# Designing a minibinder against AFG2-interacting ribosome maturation factor

Our target is isoform 2 of mammalian AFG2-interacting ribosome maturation factor.

Target sequence: MAHDQPLLVVQEALRKCFPVVEEQQNLWQSTLQDCSPLLSSLSNLAEQLQAAQSLRFEDVPALRPFPDLQERLRRKQLEAGDVVLDKLAERLATLLKVRNTINSHVEQVFQAYEQHAAVLDIDTVLRPSVVSPSVADMLEWLQDIDRHYGGSYPSSAS

Starting minibinder: MDAKMLAKIIRKFMEKLDPESAAKAVEAMRFLLEYLRSGDEEAFKKYKELYDELYEEHPDLFEQ

Backbone model:
């Protein structure tokens, strides 16, 4: 029948997309878990920097023989900050790649559907089976997933 | 004030599933630390630009 081959193309696109989406969701969750200790370290660093700003080392008699100690402590704190920020930036880049990968694969499914939509019978697209949801259900689910990870705020910069 | 605020804001963006804003906040923190390290006024300017962008885009997060 004329609609069988277009349906198979869309069904194949769906079959390829869902495993990728599942893998990317798992990567998202593990990456978020990795961020938690980094965020705690960053919060601790911020507290240490504020405390160091308030302390006058020259007002502590035991530290007067070591006049460069304050600057050495401050430099070490800032170096630790750079390390934490580098690691966090890597995790954030991974999260952005996950979002873009999900969006790209969902978009490919919808492009395949739209290229064949004129010959697909609406009853066929809406027909579920005992073991699987309809094509329409799966497309709607992919849209919801893509929206969840894509966000809906404008791009940064200017 | 600024390092503590940025650390809180990064956590809030992560909780909201907004890694783009979180990345911008991380970069703002990086410029702030560079300014604190070296007094580089260009780093302070870049930090301030990013901070102002984040505030404009998400003012409610800075009130919590």
């Amino acid at each position: 029948m004329a609609h069988d081959q277009p349906l198979l193309v869309v069904q194949e696109a769906l079959r390829k997309c869902f495993p990728v989406v599942e893998e990317q969701q798992n990567l998202w969750q593990s990456t978020l878990q990795d961020c938690s200790p980094l965020l705690s370290s960053l919060s601790n660093l911020a507290e240490q920097l504020q405390a160091a700003q308030s302390l006058r080392f020259e007002d502590v008699p035991a530290l007067r023989p070591f006049p460069d100690l304050q600057e050495r402590l401050r430099r070490k704190q800032l170096e630790a900050g750079d390390v934490v920020l580098d690691k966090l930036a890597e995790r954030l880049a991974t999260l952005l790649k996950v979002r873009n990968t999900i969006n790209s694969h969902v978009e490919q499914v919808f492009q395949a559907y739209e290229q064949h939509a004129a010959v697909l019978d609406i009853d066929t697209v809406l027909r579920p089976s005992v073991v699987s949801p309809s094509v329409a259900d799966m497309l709607e689910w992919l849209q919801d997933i893509d929206r969840h990870y894509g966000g809906s705020y404008p791009s940064s910069a200017s | 004030m600024d390092a503590k605020m940025l650390a809180k804001i990064i956590r809030k963006f992560m909780e909201k599933l907004d890694p783009e804003s979180a990345a911008k906040a991380v970069e703002a923190m990086r410029f702030l630390l560079e300014y604190l390290r070296s007094g580089d006024e260009e780093a302070f300017k870049k930090y301030k630009e990013l901070y102002d962008e984040l505030y404009e885009e998400h003012p409610d997060l800075f009130e919590q």

Every structure and binding change we discuss is a computational prediction, not an experimental observation.

## Trial 1: L17Y and V26F

Consider L17Y together with V26F. Relative to the starting design, our first reference, predicted affinity is sharply lowered. The binder's Leu17 sits in a loop against the target's Trp28 and His148, while Val26, on binder helix 2, meets the target's Leu85, Leu88 and Leu92. With both enlarged to aromatics, the model cannot place the binder reliably. Crowding is plausible, but either ring could be responsible.

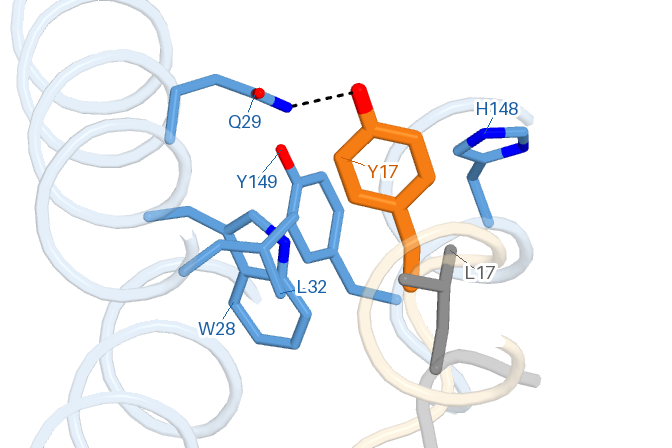
L17Y near the target's Trp28 and His148, with the old side chain gray, the new one orange and target residues blue. Each close-up shows one of several predicted models, with close polar atoms joined by dashes; the discussion ignores those that don't recur across predictions.

## Trial 2: M1S

If M1S is made, the binder is expected to bind much worse. Met1, at the binder's very tip, has no consistent contact with the target, yet with serine there the binding mode becomes uncertain. The contacts don't explain this loss.

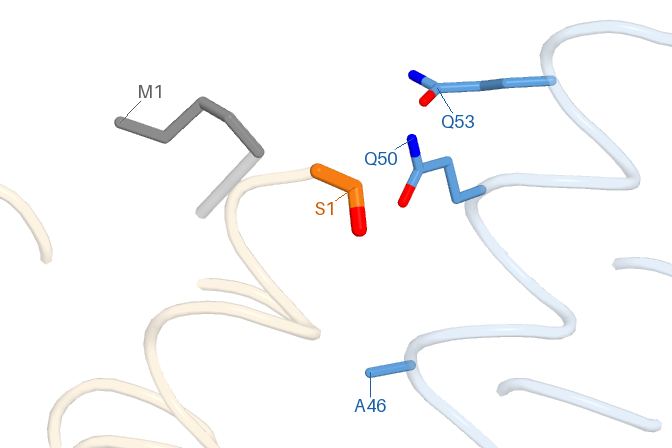
M1S overlaid on the earlier design's pose, near the target's Ala46, Gln50 and Gln53.

## Trial 3: A22L and R30E

The binder bearing A22L and R30E underperforms the reference in the prediction. Both sites lie on binder helix 2: Ala22 touches the target's Leu92, and Arg30 lies against Leu85 while forming a salt bridge with Asp86. The variant has no dependable placement. Glutamate could repel Asp86, and leucine could be too large beside Leu92; we cannot separate the two.

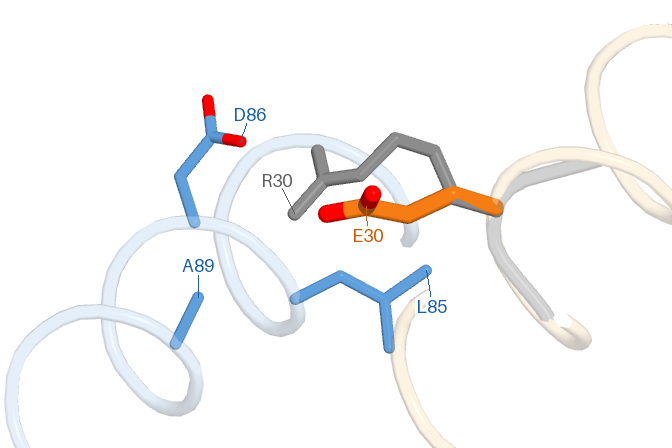
R30E overlaid on the earlier design's pose, near the target's Leu85, Asp86 and Ala89.

## Trial 4: K4R and A22D

Against the reference, K4R with A22D likely loses on binding by a wide margin. Lys4, on binder helix 1, rests on the target's Ala46, Glu47 and Gln50, and arginine keeps its charge. Aspartate at 22 brings a charge toward the target's greasy Leu92. That looks the harsher substitution, but neither is tested alone, and the modelled complex is too uncertain to inspect.

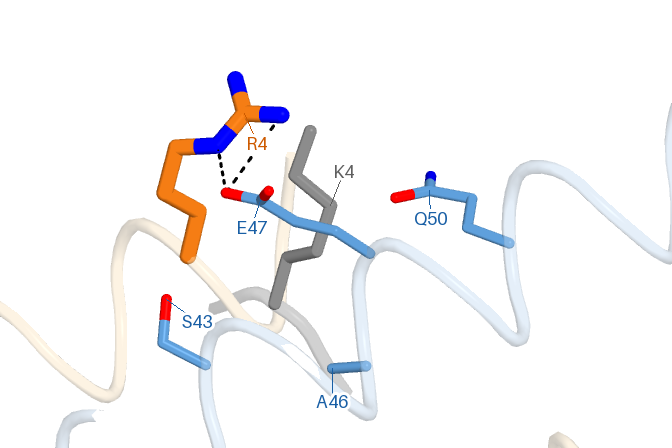
K4R beside the target's Ala46, Glu47 and Gln50.

## Trial 5: L17F and R30I

In the event of L17F and R30I, predicted affinity drops steeply. Phenylalanine puts a ring in the binder loop facing the target's Trp28 and His148. Isoleucine at 30 is hydrophobic enough for the target's Leu85, but cannot pair with Asp86. No convincing arrangement emerges, and either added bulk or lost charge might be the cause.

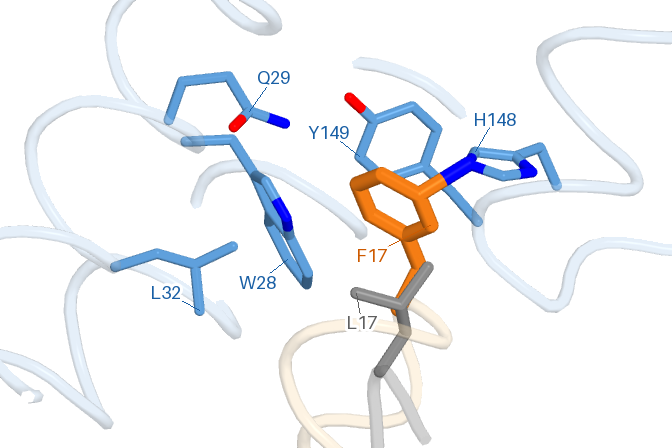
L17F near the target's Trp28, Leu32 and His148.

## Trial 6: I10T

Next we flag I10T, predicted to bind far more loosely than the reference. Ile10, on binder helix 1, leans on the target's Leu39. With threonine, the model no longer settles on a position for the binder. Threonine is also branched, but smaller and polar, so this site presumably needs more hydrocarbon than it offers.

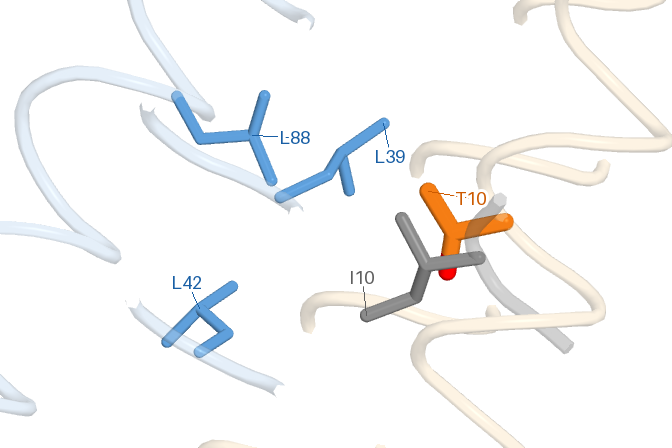
I10T among the target's Leu39, Leu42 and Leu88.

## Trial 7: D18S and E20R

Consider D18S with E20R. Modelled affinity falls far below the reference's. The binder's loop residue Asp18 only grazes the target's Tyr153. Glu20, early in helix 2, touches the target's Leu96 and forms a salt bridge with Arg99. How the variant docks is unclear. Arginine facing arginine could be repulsive, though losing Asp18 might also unsettle the start of the binder's helix.

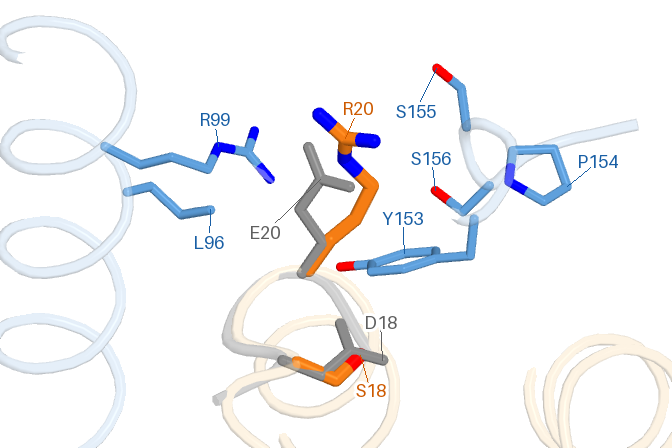
E20R and D18S overlaid on the earlier design's pose, near the target's Leu96, Arg99 and Tyr153.

## Trial 8: A7M

If A7M is made, computed binding becomes much worse. Ala7, on binder helix 1, sits against the target's Leu42, and the methionine variant yields no trustworthy complex. Alanine probably lets the helices approach closely, leaving little room for a long side chain, even a hydrophobic one.

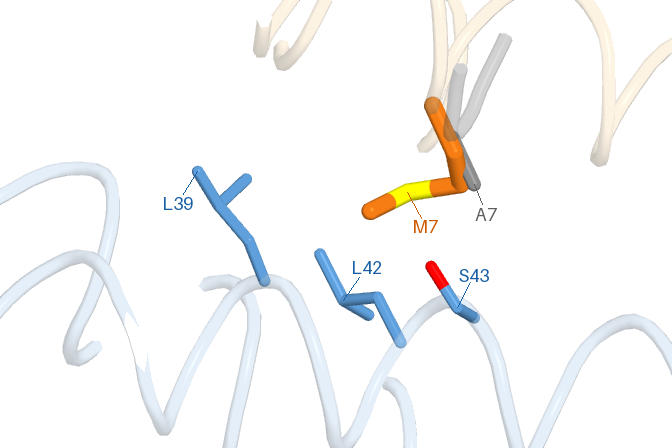
A7M beside the target's Leu39, Leu42 and Ser43.

## Trial 9: E20A and E57K

The binder bearing E20A and E57K is predicted to perform like the reference, which we keep. Alanine at 20 gives up the salt bridge and merely brushes the target's Leu96 and Arg99. Position 57, on binder helix 3, makes no lasting target contact as either residue. Elsewhere, the binder's Leu33 loses touch with the target's Leu85.

Unless Lys57 compensates, the Glu20 salt bridge seems dispensable. So its loss alone probably doesn't account for trial 7.

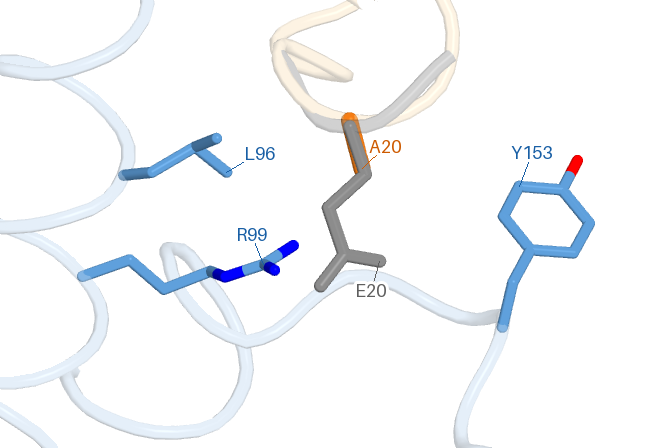
E20A near the target's Leu96, Arg99 and Tyr153.

## Trial 10: K16A and R30K

Against the reference, K16A with R30K likely wins on binding by a wide margin. Position 16, on binder helix 1, has no regular target contact before or after. Lys30 does what arginine did, lying against the target's Leu85 and pairing with Asp86.

These contacts leave the gain unexplained. Alanine might steady helix 1, or lysine might fit better, and we cannot credit either alone. We carry both forward as the new reference.

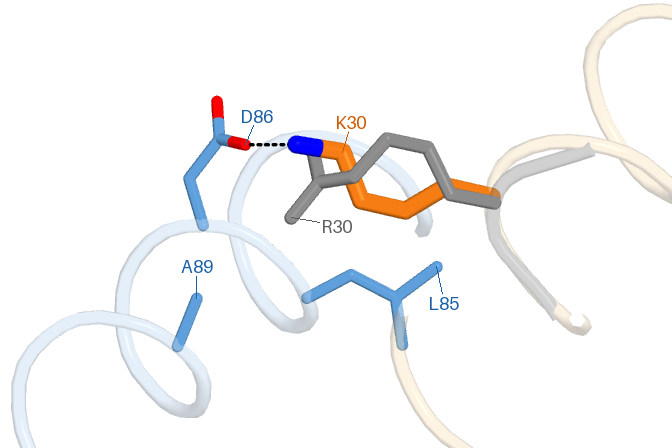
R30K beside the target's Leu85, Asp86 and Ala89.

## Trial 11: L17Q

In the event of L17Q, predicted affinity increases. In the current reference, the binder's Leu17 rests on the target's Trp28. Glutamine trades that contact for a hydrogen bond to the target's His148.

A flexible polar side chain apparently suits this loop position. That is compatible with the earlier losses for tyrosine and phenylalanine, though each came with a second substitution. Gln17 joins Ala16 and Lys30 in our new reference.

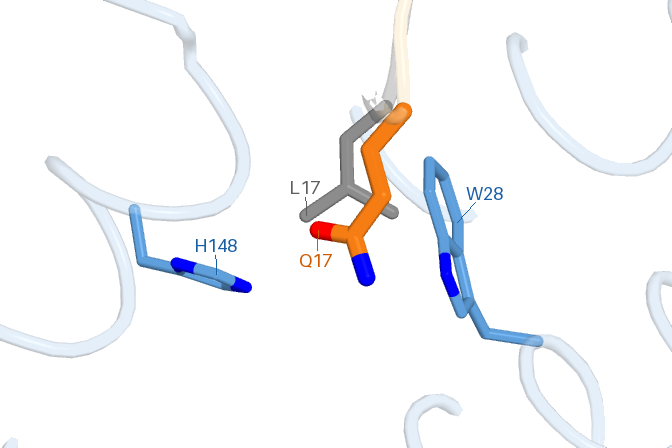
L17Q beside the target's Trp28 and His148.

## Trial 12: I10V

Now we flag I10V, expected to bind far more loosely than the reference. Valine still reaches the target's Leu39, but the binder shifts. Further along helix 1, Lys4 loses its packing against the target's Ala46 and Gln50, and its hydrogen bond to Gln50.

Valine is nonpolar, so polarity is unlikely to be the whole story for threonine in trial 6. Both are shorter than isoleucine, whose extra carbon may help seat the helix.

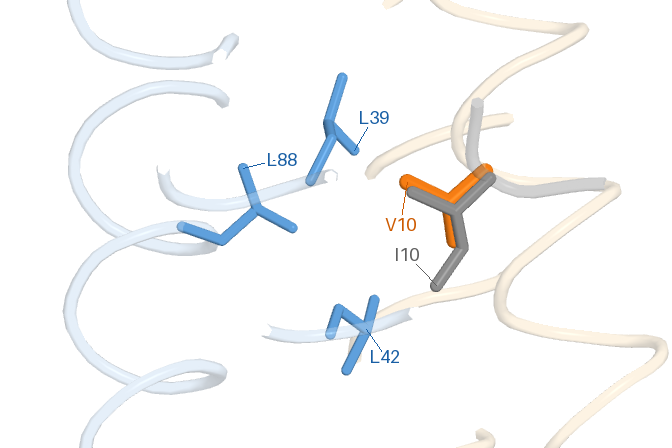
I10V among the target's Leu39, Leu42 and Leu88.

## Trial 13: P19A

Consider P19A. Relative to the reference, computed affinity is greatly lowered. Pro19 opens binder helix 2 and nestles against the target's Trp28, Leu95, Leu96 and Arg99. Alanine keeps the leucines but loses Trp28 and Arg99. Proline's ring probably fills this spot better, and its rigid backbone may also help shape the turn.

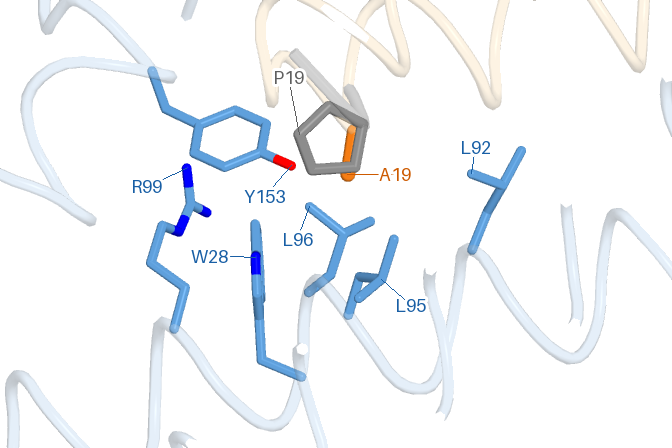
P19A among the target's Trp28, Leu95, Leu96 and Arg99.

## Trial 14: A3G and A22G

If A3G and A22G are made, the binder is predicted to bind much worse. Ala3, on binder helix 1, touches the target's Ala46, and Ala22, on helix 2, touches its Leu92. With glycines, the docking becomes unreliable. Each substitution removes a contacting methyl group and tends to loosen a helix, so either or both could matter.

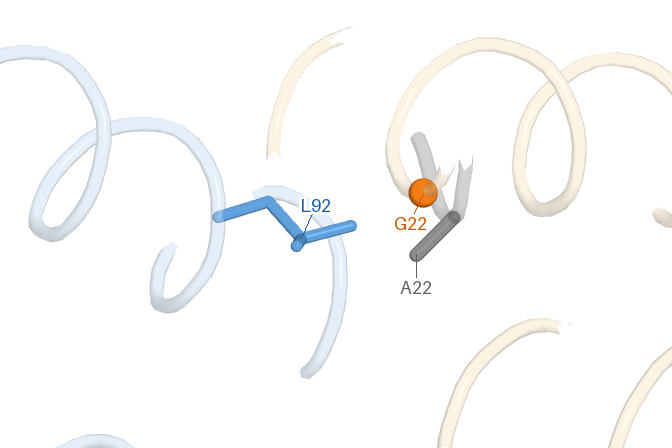
A22G beside the target's Leu92.

## Trial 15: A23K

The binder bearing A23K falls far short of the reference in predicted binding. Ala23, on binder helix 2, also faces the target's Leu92. With lysine, the model finds no clear fit. A long, charged side chain is probably hard to accommodate against this hydrophobic surface.

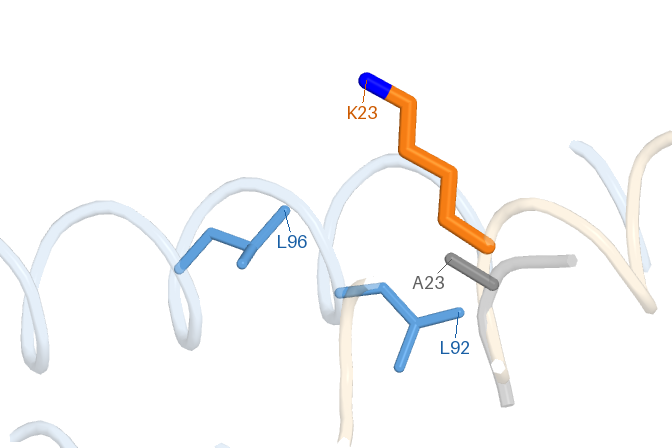
A23K near the target's Leu92 and Leu96.

## Trial 16: K30V

Against the reference, K30V likely loses heavily on binding, leaving the binder's placement in doubt. The binder's Lys30 offers a hydrocarbon stem to the target's Leu85 and a positive tip to Asp86. Valine lacks that reach and charge, and is a poorer helix former.

Here position 30 changes alone. Together with the variants carrying glutamate and isoleucine, this suggests that the site favors a long, positive side chain.

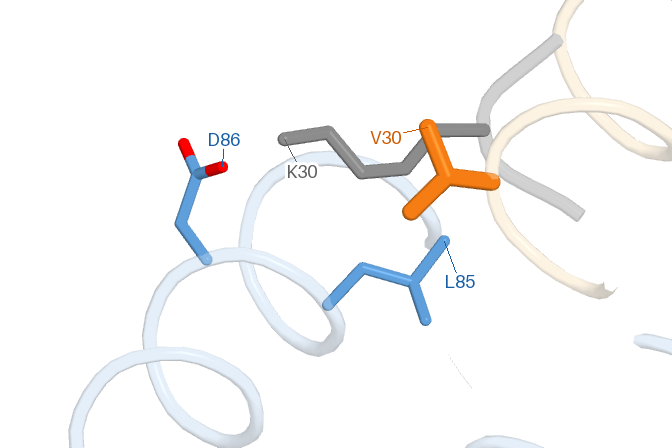
K30V beside the target's Leu85 and Asp86.

## Trial 17: M29A

In the event of M29A, expected affinity decreases sharply. Met29, on binder helix 2, spans the target's Leu42 and Leu85, whereas alanine reaches only Leu85. The binder's Met14 also loses the target's Leu39, while Val26 picks up Ala89. Methionine probably fills the space between two target helices, and the new contact apparently cannot make up for it.

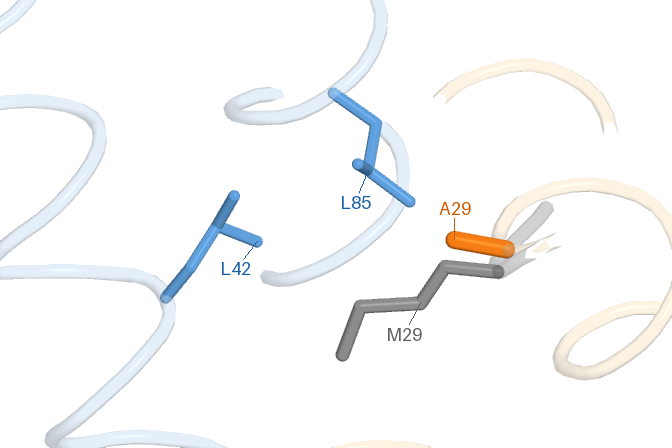
M29A near the target's Leu42 and Leu85.

## What this target wants from a binder

The best design is the reference from trial 11, carrying K16A, L17Q and R30K. It is predicted to bind far better than the starting design, with a confidently modelled interface.

Final sequence: MDAKMLAKIIRKFMEAQDPESAAKAVEAMKFLLEYLRSGDEEAFKKYKELYDELYEEHPDLFEQ

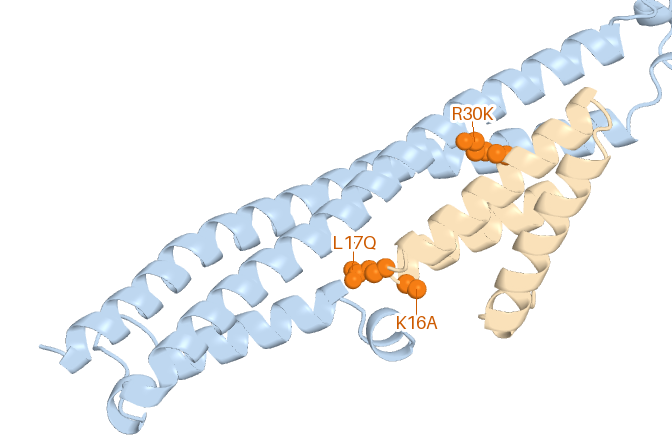
The final complex, with the target pale blue, the binder pale orange and the substituted side chains as orange spheres.

The predictions favor a closely fitted hydrophobic core. On the binder, that means full-length Ile10 against the target's Leu39, Met29 reaching Leu42 and Leu85, and Pro19 against Trp28, Leu95 and Leu96. The binder's Met14, Val26, Leu33 and Leu36 extend this surface, though none is tested alone.

Where the helices come close, the predictions favor alanine: binder position 7 against the target's Leu42, and 23 against Leu92. Alanine also looks safest at 3 and 22, on the weaker evidence of paired substitutions.

Around that core, they favor glutamine at binder position 17 for the target's His148, and a long, positive residue at 30 for Asp86, with lysine supported only in combination with Ala16. The binder's Lys4 pairs with the target's Glu47 and hydrogen bonds to Gln50, while Arg37 pairs with Asp82. The salt bridge from the binder's Glu20 to the target's Arg99 appears more negotiable.

Finally, the predictions argue against shortening binder residues 10, 19 or 29, putting long side chains at 7 or 23, or removing the positive charge at 30. More tentatively, they discourage aromatics at 17 and 26, and like charges facing across the interface. And as Met1 shows, a residue without a persistent target contact is not necessarily free to change.